# Antibody variants against an SCP2 domain-containing protein

The target is an SCP2 domain-containing protein from Bacillaceae.

Target sequence: MDLDFFAEKMNNAHFIQPLLPNENLRIEFFVKNINKKSTLVLQKGNCHISSDDEFFHVQIIGEEKHFQDCFHSPIRLLQLVKLGAMEAKGSFRNILRIESLIQLCK

Starting antibody Fv, numbered sequentially along each chain: VH: QVQLQQSGPRLVRPSQTLSLTCAISGDSVNTDLIAWSWIRQSPSRGLEWLGRTVYYGEWYNDYAVSVKSRITVNPDTSRNQFTLQLNSVTPEDTALYYCAREGVLTGVIVIWGQGTLVTVSS VL: QSALTQPASVSGSPGQSITISCTGTSSDIGAYDFVSWYQQHPDKAPKVLLYEVSERASGVSSRFSGSKSGNTASLTISGLQAEDQADYHCSSDTDSDIEVFGGGTKLTVL

All structures and binding outcomes here are computed predictions, not measurements.

## Design 1

What happens when light Y32F removes a hydroxyl from CDR-L1?

Prediction: It is a comparable predicted binder, so the starting design stays. Either ring rests against target S91, which suggests the hydroxyl is dispensable.

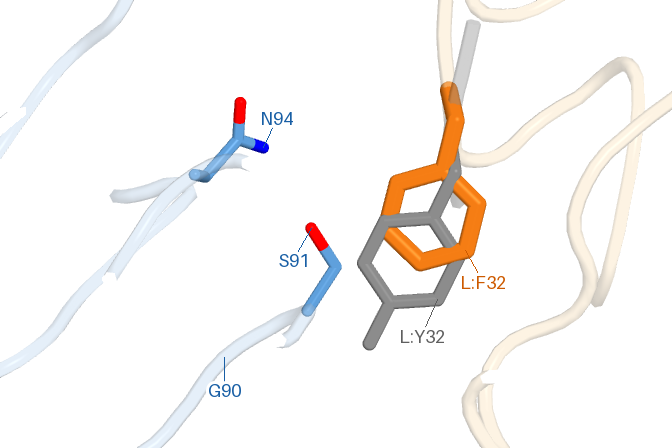
Light Y32F beside target G90, S91 and N94, with the old side chain gray, the new one orange and target residues blue. These views use one predicted model apiece and draw its polar contacts as dashes; some don't hold up in repeat predictions, and the text doesn't count them.

## Design 2

How does heavy V54L/V104T fare, enlarging a CDR-H2 valine and making a CDR-H3 position polar?

Prediction: This better predicted binder becomes the best design so far. Heavy T104 keeps the backbone hydrogen bond to target R93 but gives up packing against F92 and L96. Heavy L54 only grazes target F92, where valine packed. Heavy Y60 also loses packing, while heavy Y56 gains a hydrogen bond to target E99. That bond may help, but neither mutation can be credited alone.

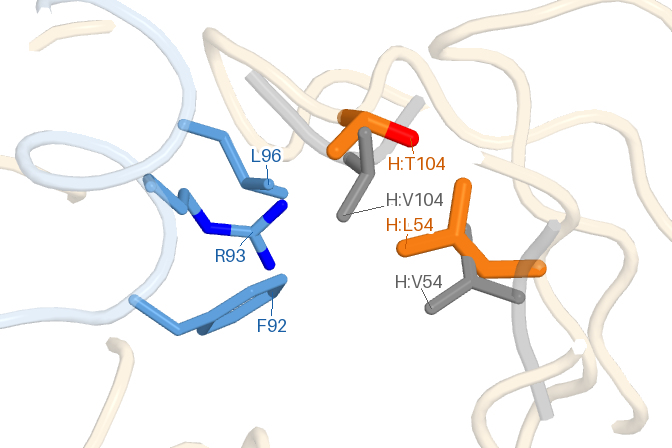
Heavy V54L/V104T with target F92, R93 and L96.

## Design 3

What follows from replacing glutamates in CDR-H3 and CDR-L3 with heavy E102Y/light E99G?

Prediction: The result is a far poorer predicted binder. Both glutamates formed salt bridges with target R93, and the variant cannot be placed reliably. That arginine probably needs negative charge around it.

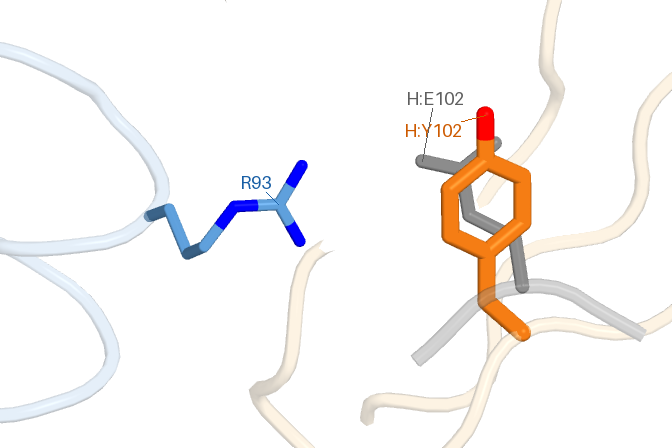
Heavy E102Y beside target R93.

## Design 4

Can threonines stand in for CDR-L3 acids, as in light D93T/E99T?

Prediction: They make a much poorer predicted binder, with no dependable arrangement on the target. Both acids paired with target R93. Threonine can form hydrogen bonds but carries no charge, a likely reason for the loss.

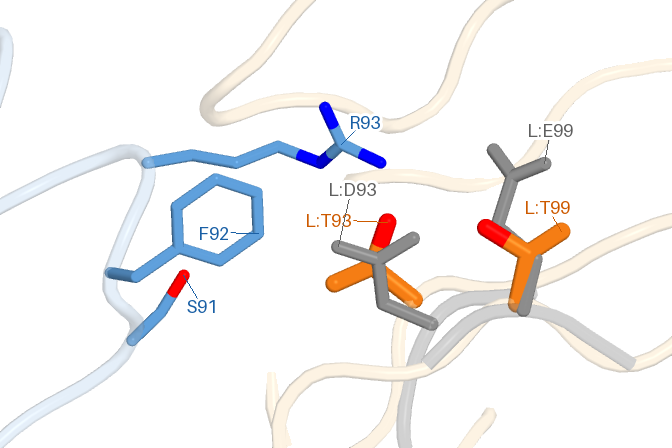
Light D93T/E99T, overlaid on the earlier design's pose, with target S91, F92 and R93.

## Design 5

What about heavy T106K/light D93T, in CDR-H3 and CDR-L3?

Prediction: This is a far poorer predicted binder, and its placement is uncertain. Light D93 formed a salt bridge with target R93, which heavy T106 only brushed. Removing an acid and adding a lysine plausibly makes these surroundings too positive.

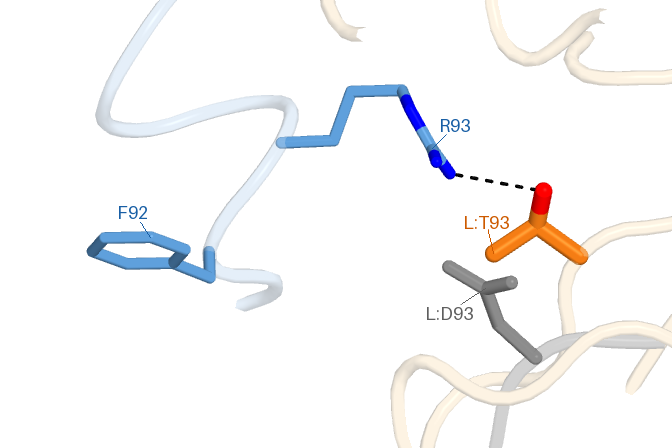
Light D93T near target F92 and R93.

## Design 6

What does heavy Y60K/L105S do by making CDR-H2 and CDR-H3 more polar?

Prediction: It gives a similar predicted binder and is not kept. Serine loses the leucine's packing against target L96 and R97. Lysine lies against target F92, whereas tyrosine only skimmed L78. Gains elsewhere, including a salt bridge from light D33 to target R97, may offset the losses.

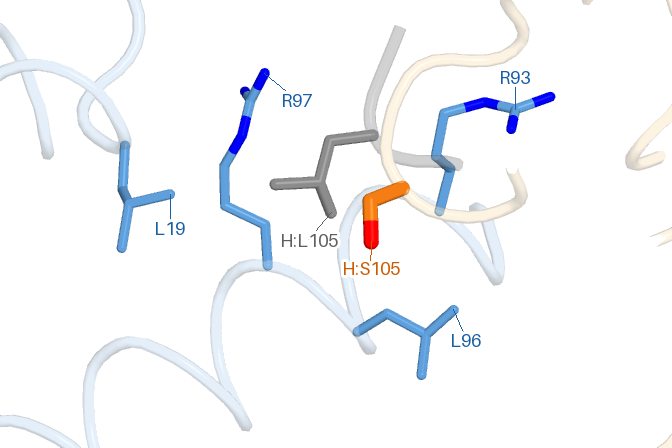
Heavy L105S among target L19, R93, L96 and R97.

## Design 7

Suppose light Y32R swaps the CDR-L1 ring for a positive side chain: what then?

Prediction: A much poorer predicted binder results. Arginine still meets target S91, so its own contact does not explain the drop. Elsewhere, heavy R52 stops packing against target F92, and light D93 against target R93. The added charge may be unwelcome near target R93.

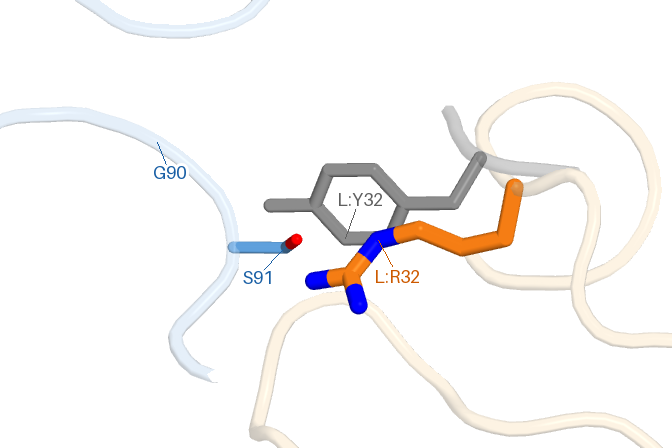
Light Y32R next to target G90 and S91.

## Design 8

How does heavy Y56L/light Y32R behave, replacing tyrosines in CDR-H2 and CDR-L1?

Prediction: It is a far poorer predicted binder than the best design so far. Leucine still contacts target L96 but loses the tyrosine's hydrogen bonds to R76, E99 and S100. Light R32, still against target S91, is costly alone, so the leucine's share is unclear.

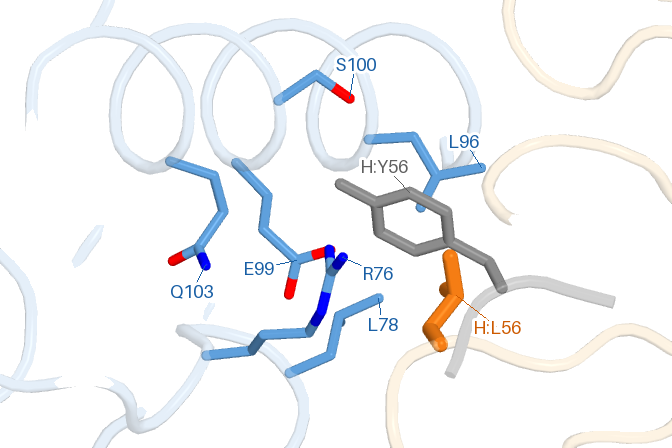
Heavy Y56L with target R76, L96, E99 and S100.

## Design 9

What happens when heavy G57Y puts a large ring in place of a CDR-H2 glycine?

Prediction: The design is a better predicted binder, and the mutation carries forward. Glycine made no lasting contact, whereas tyrosine lies against target R76 and Q103. Heavy E58 gains a salt bridge to target R76, and heavy Y56 trades L96 packing and its E99 hydrogen bond for packing against S100. Wider coverage of the target likely explains the gain.

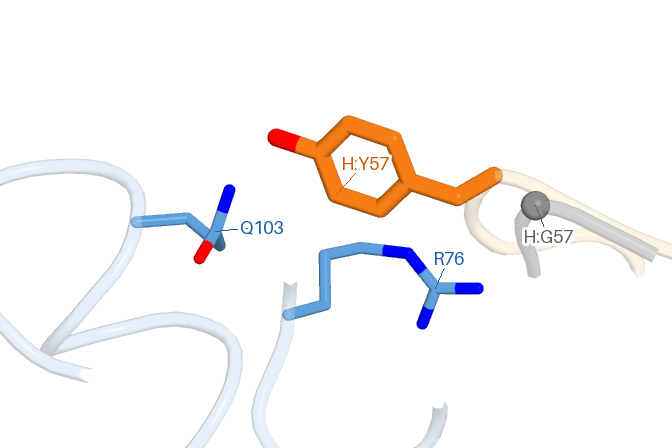
Heavy G57Y beside target R76 and Q103.

## Design 10

Where does heavy Y56L/E102Y lead, removing a ring from CDR-H2 and adding one to CDR-H3?

Prediction: It leads to a much poorer predicted binder with no trustworthy pose. Heavy Y56 rested against target S100, and heavy E102 paired with target R93. The missing acid is a plausible cause, though it is not tested alone.

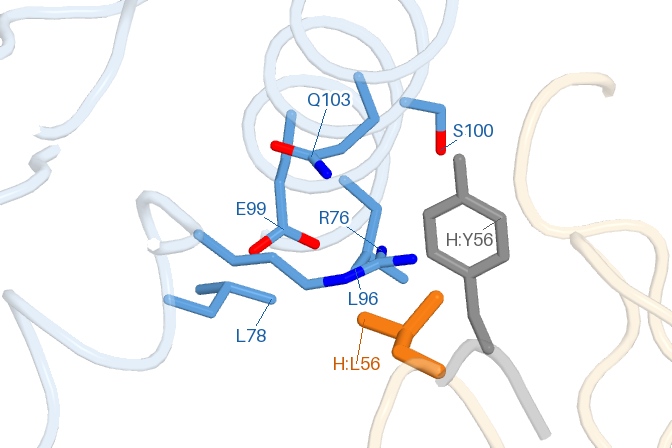
Heavy Y56L near target R76, E99, S100 and Q103.

## Design 11

How do the smaller side chains of heavy Y56S/L105V suit CDR-H2 and CDR-H3?

Prediction: They yield a far poorer predicted binder. Serine hydrogen-bonds to target E99 instead of packing against S100. Valine holds on to target R97 but exchanges L96 for L19, and heavy E58 loses its bridge to target R76. Smaller residues may cover this helix less well.

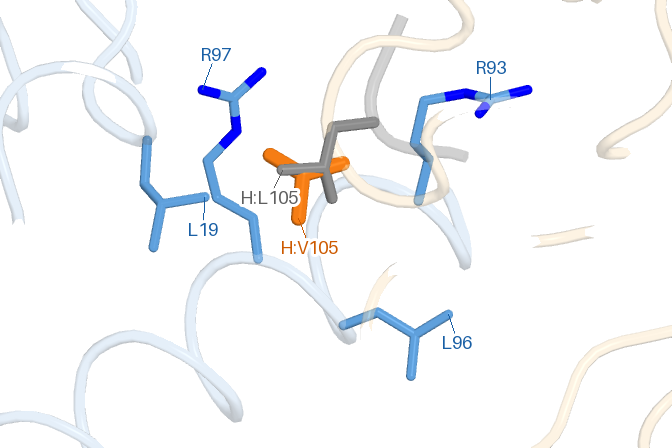
Heavy L105V with target L19, R93, L96 and R97.

## Design 12

What comes of adding aromatic rings to CDR-H1 and CDR-H2 through heavy L33F/E58Y?

Prediction: This one is a poorer predicted binder. Phenylalanine settles against target L96 and S100, which leucine hardly reached. Tyrosine contacts target Q79 and K82 but forfeits the glutamate's salt bridges to R76 and K82. The lost charge pairing may outweigh the new packing.

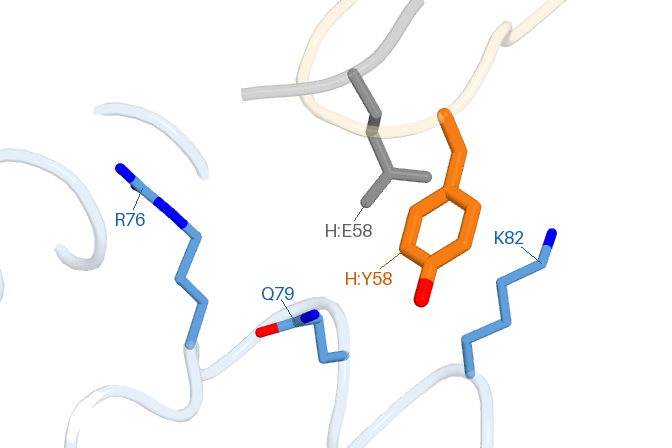
Heavy E58Y beside target R76, Q79 and K82.

## Design 13

What if heavy Y57F/T106I makes CDR-H2 and CDR-H3 more hydrophobic?

Prediction: The pair produces a much poorer predicted binder. Phenylalanine stays on target R76 but contacts Q79 instead of Q103, and heavy E58 loses its R76 salt bridge. Isoleucine presses against target R93 and L96, where threonine only grazed R93. These mixed changes do not explain so large a drop.

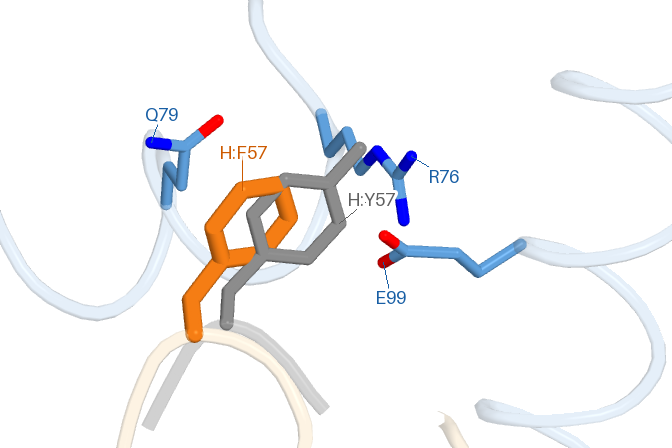
Heavy Y57F near target R76, Q79 and E99, with the old binder overlaid on the new pose.

## Design 14

Can a ring take over from a CDR-L3 aspartate, as in light D93Y?

Prediction: The variant is a far poorer predicted binder. Tyrosine touches target S91 and R93 and hydrogen-bonds to the backbone of F92 and R93. However, target R93 loses its salt bridge to the aspartate and its backbone hydrogen bond with heavy G103. Charge seems to matter more here than extra contact.

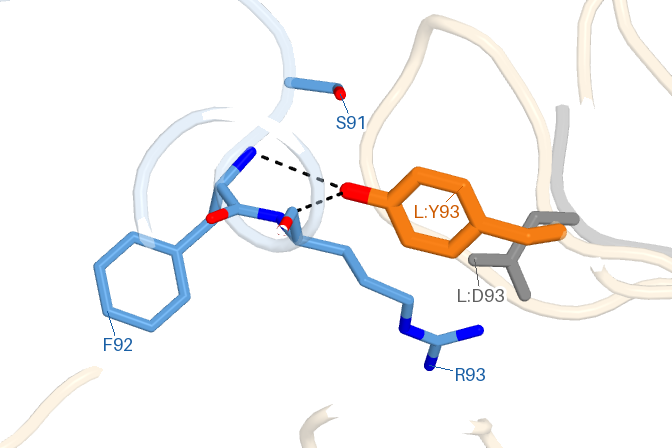
Light D93Y with target S91, F92 and R93, the old binder superimposed on the new pose.

## Design 15

What is the effect of heavy E102D/G103E, which shortens one CDR-H3 acid and adds another?

Prediction: A better predicted binder emerges and becomes the best design so far. Aspartate preserves the salt bridge to target R93. The new glutamate only brushes that arginine, without the glycine's backbone hydrogen bond. The contacts show no clear gain, though the extra negative charge may help.

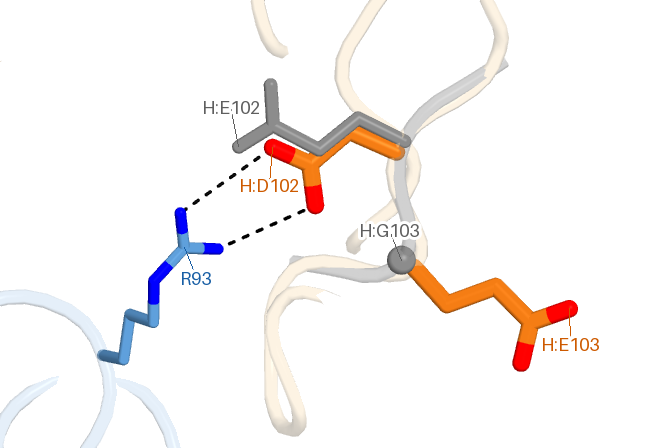
Heavy E102D/G103E beside target R93.

## Design 16

How does heavy Y57R/light Y32S do, with arginine in CDR-H2 and serine in CDR-L1?

Prediction: It is a much poorer predicted binder. Arginine retains the contacts with target R76 and Q103 but brings like charges together. Serine scarcely reaches target S91, where tyrosine covered G90 and S91. Either mutation could be responsible.

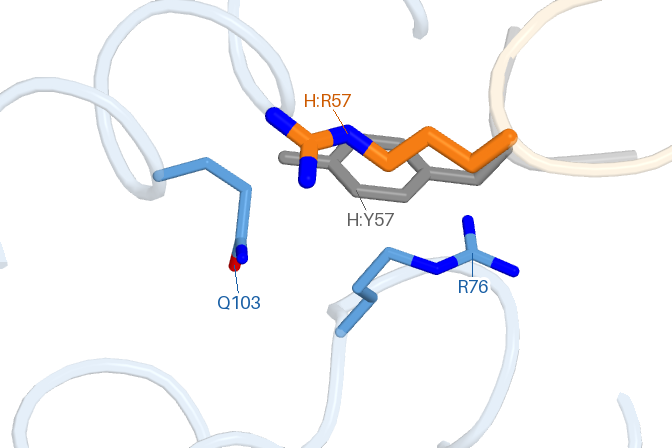
Heavy Y57R near target R76 and Q103.

## Design 17

What happens when heavy Y56R/light F34T replaces aromatic residues in CDR-H2 and CDR-L1?

Prediction: The outcome is a far poorer predicted binder that cannot be positioned reliably. Heavy Y56 lay against target E99 and S100, and light F34 against target S91, R93 and N94. Losing either broad surface might unsettle the interface.

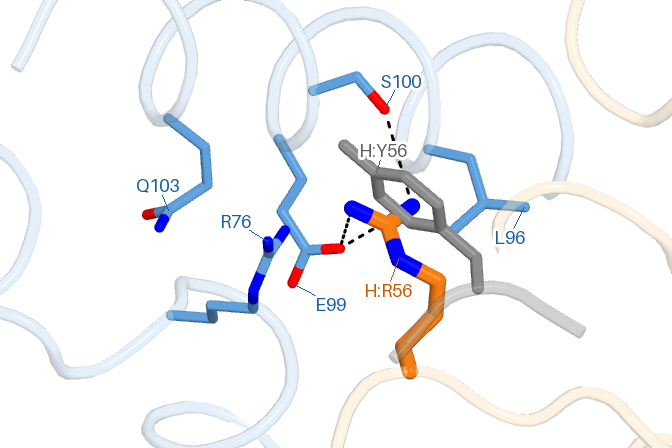
Heavy Y56R among target R76, L96, E99 and S100.

## What the predictions favor

Design 15 is the best overall and a far better predicted binder than the start, with a confidently modelled interface. It carries heavy V54L/G57Y/E102D/G103E/V104T.

Final sequence: VH: QVQLQQSGPRLVRPSQTLSLTCAISGDSVNTDLIAWSWIRQSPSRGLEWLGRTLYYYEWYNDYAVSVKSRITVNPDTSRNQFTLQLNSVTPEDTALYYCARDETLTGVIVIWGQGTLVTVSS VL: QSALTQPASVSGSPGQSITISCTGTSSDIGAYDFVSWYQQHPDKAPKVLLYEVSERASGVSSRFSGSKSGNTASLTISGLQAEDQADYHCSSDTDSDIEVFGGGTKLTVL

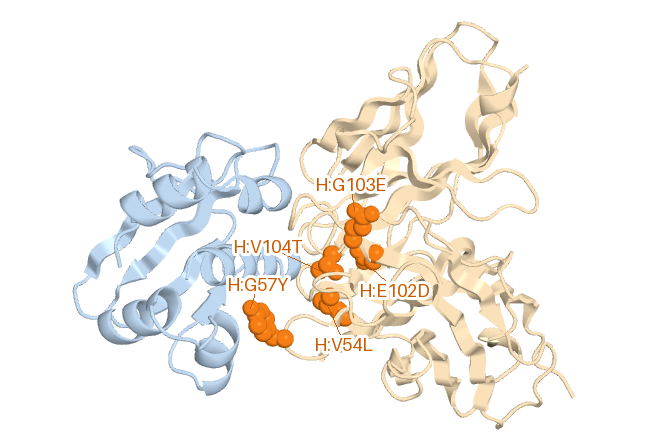
The final complex, with the target pale blue, the binder pale orange and side chains that differ from the start as orange spheres.

Above all, the predictions favor acids around target R93, at heavy 102, light 93 and light 99. Either aspartate or glutamate makes the bridge from heavy 102. Beside these acids, they favor aromatic cover for target S91: tyrosine or phenylalanine at light 32, and probably phenylalanine at light 34.

In CDR-H2, they favor tyrosine at heavy 57 against target R76 and Q103. Paired mutations give less direct support for tyrosine at heavy 56 and for an acid at heavy 58, bridging target R76 and K82. Heavy L105 covers target L96 and R97, although serine is tolerated there alongside heavy Y60K.

The predictions argue against trading salt bridges for packing, even when the new side chain touches more of the target. They also disfavor added positive charge near target R76 or R93.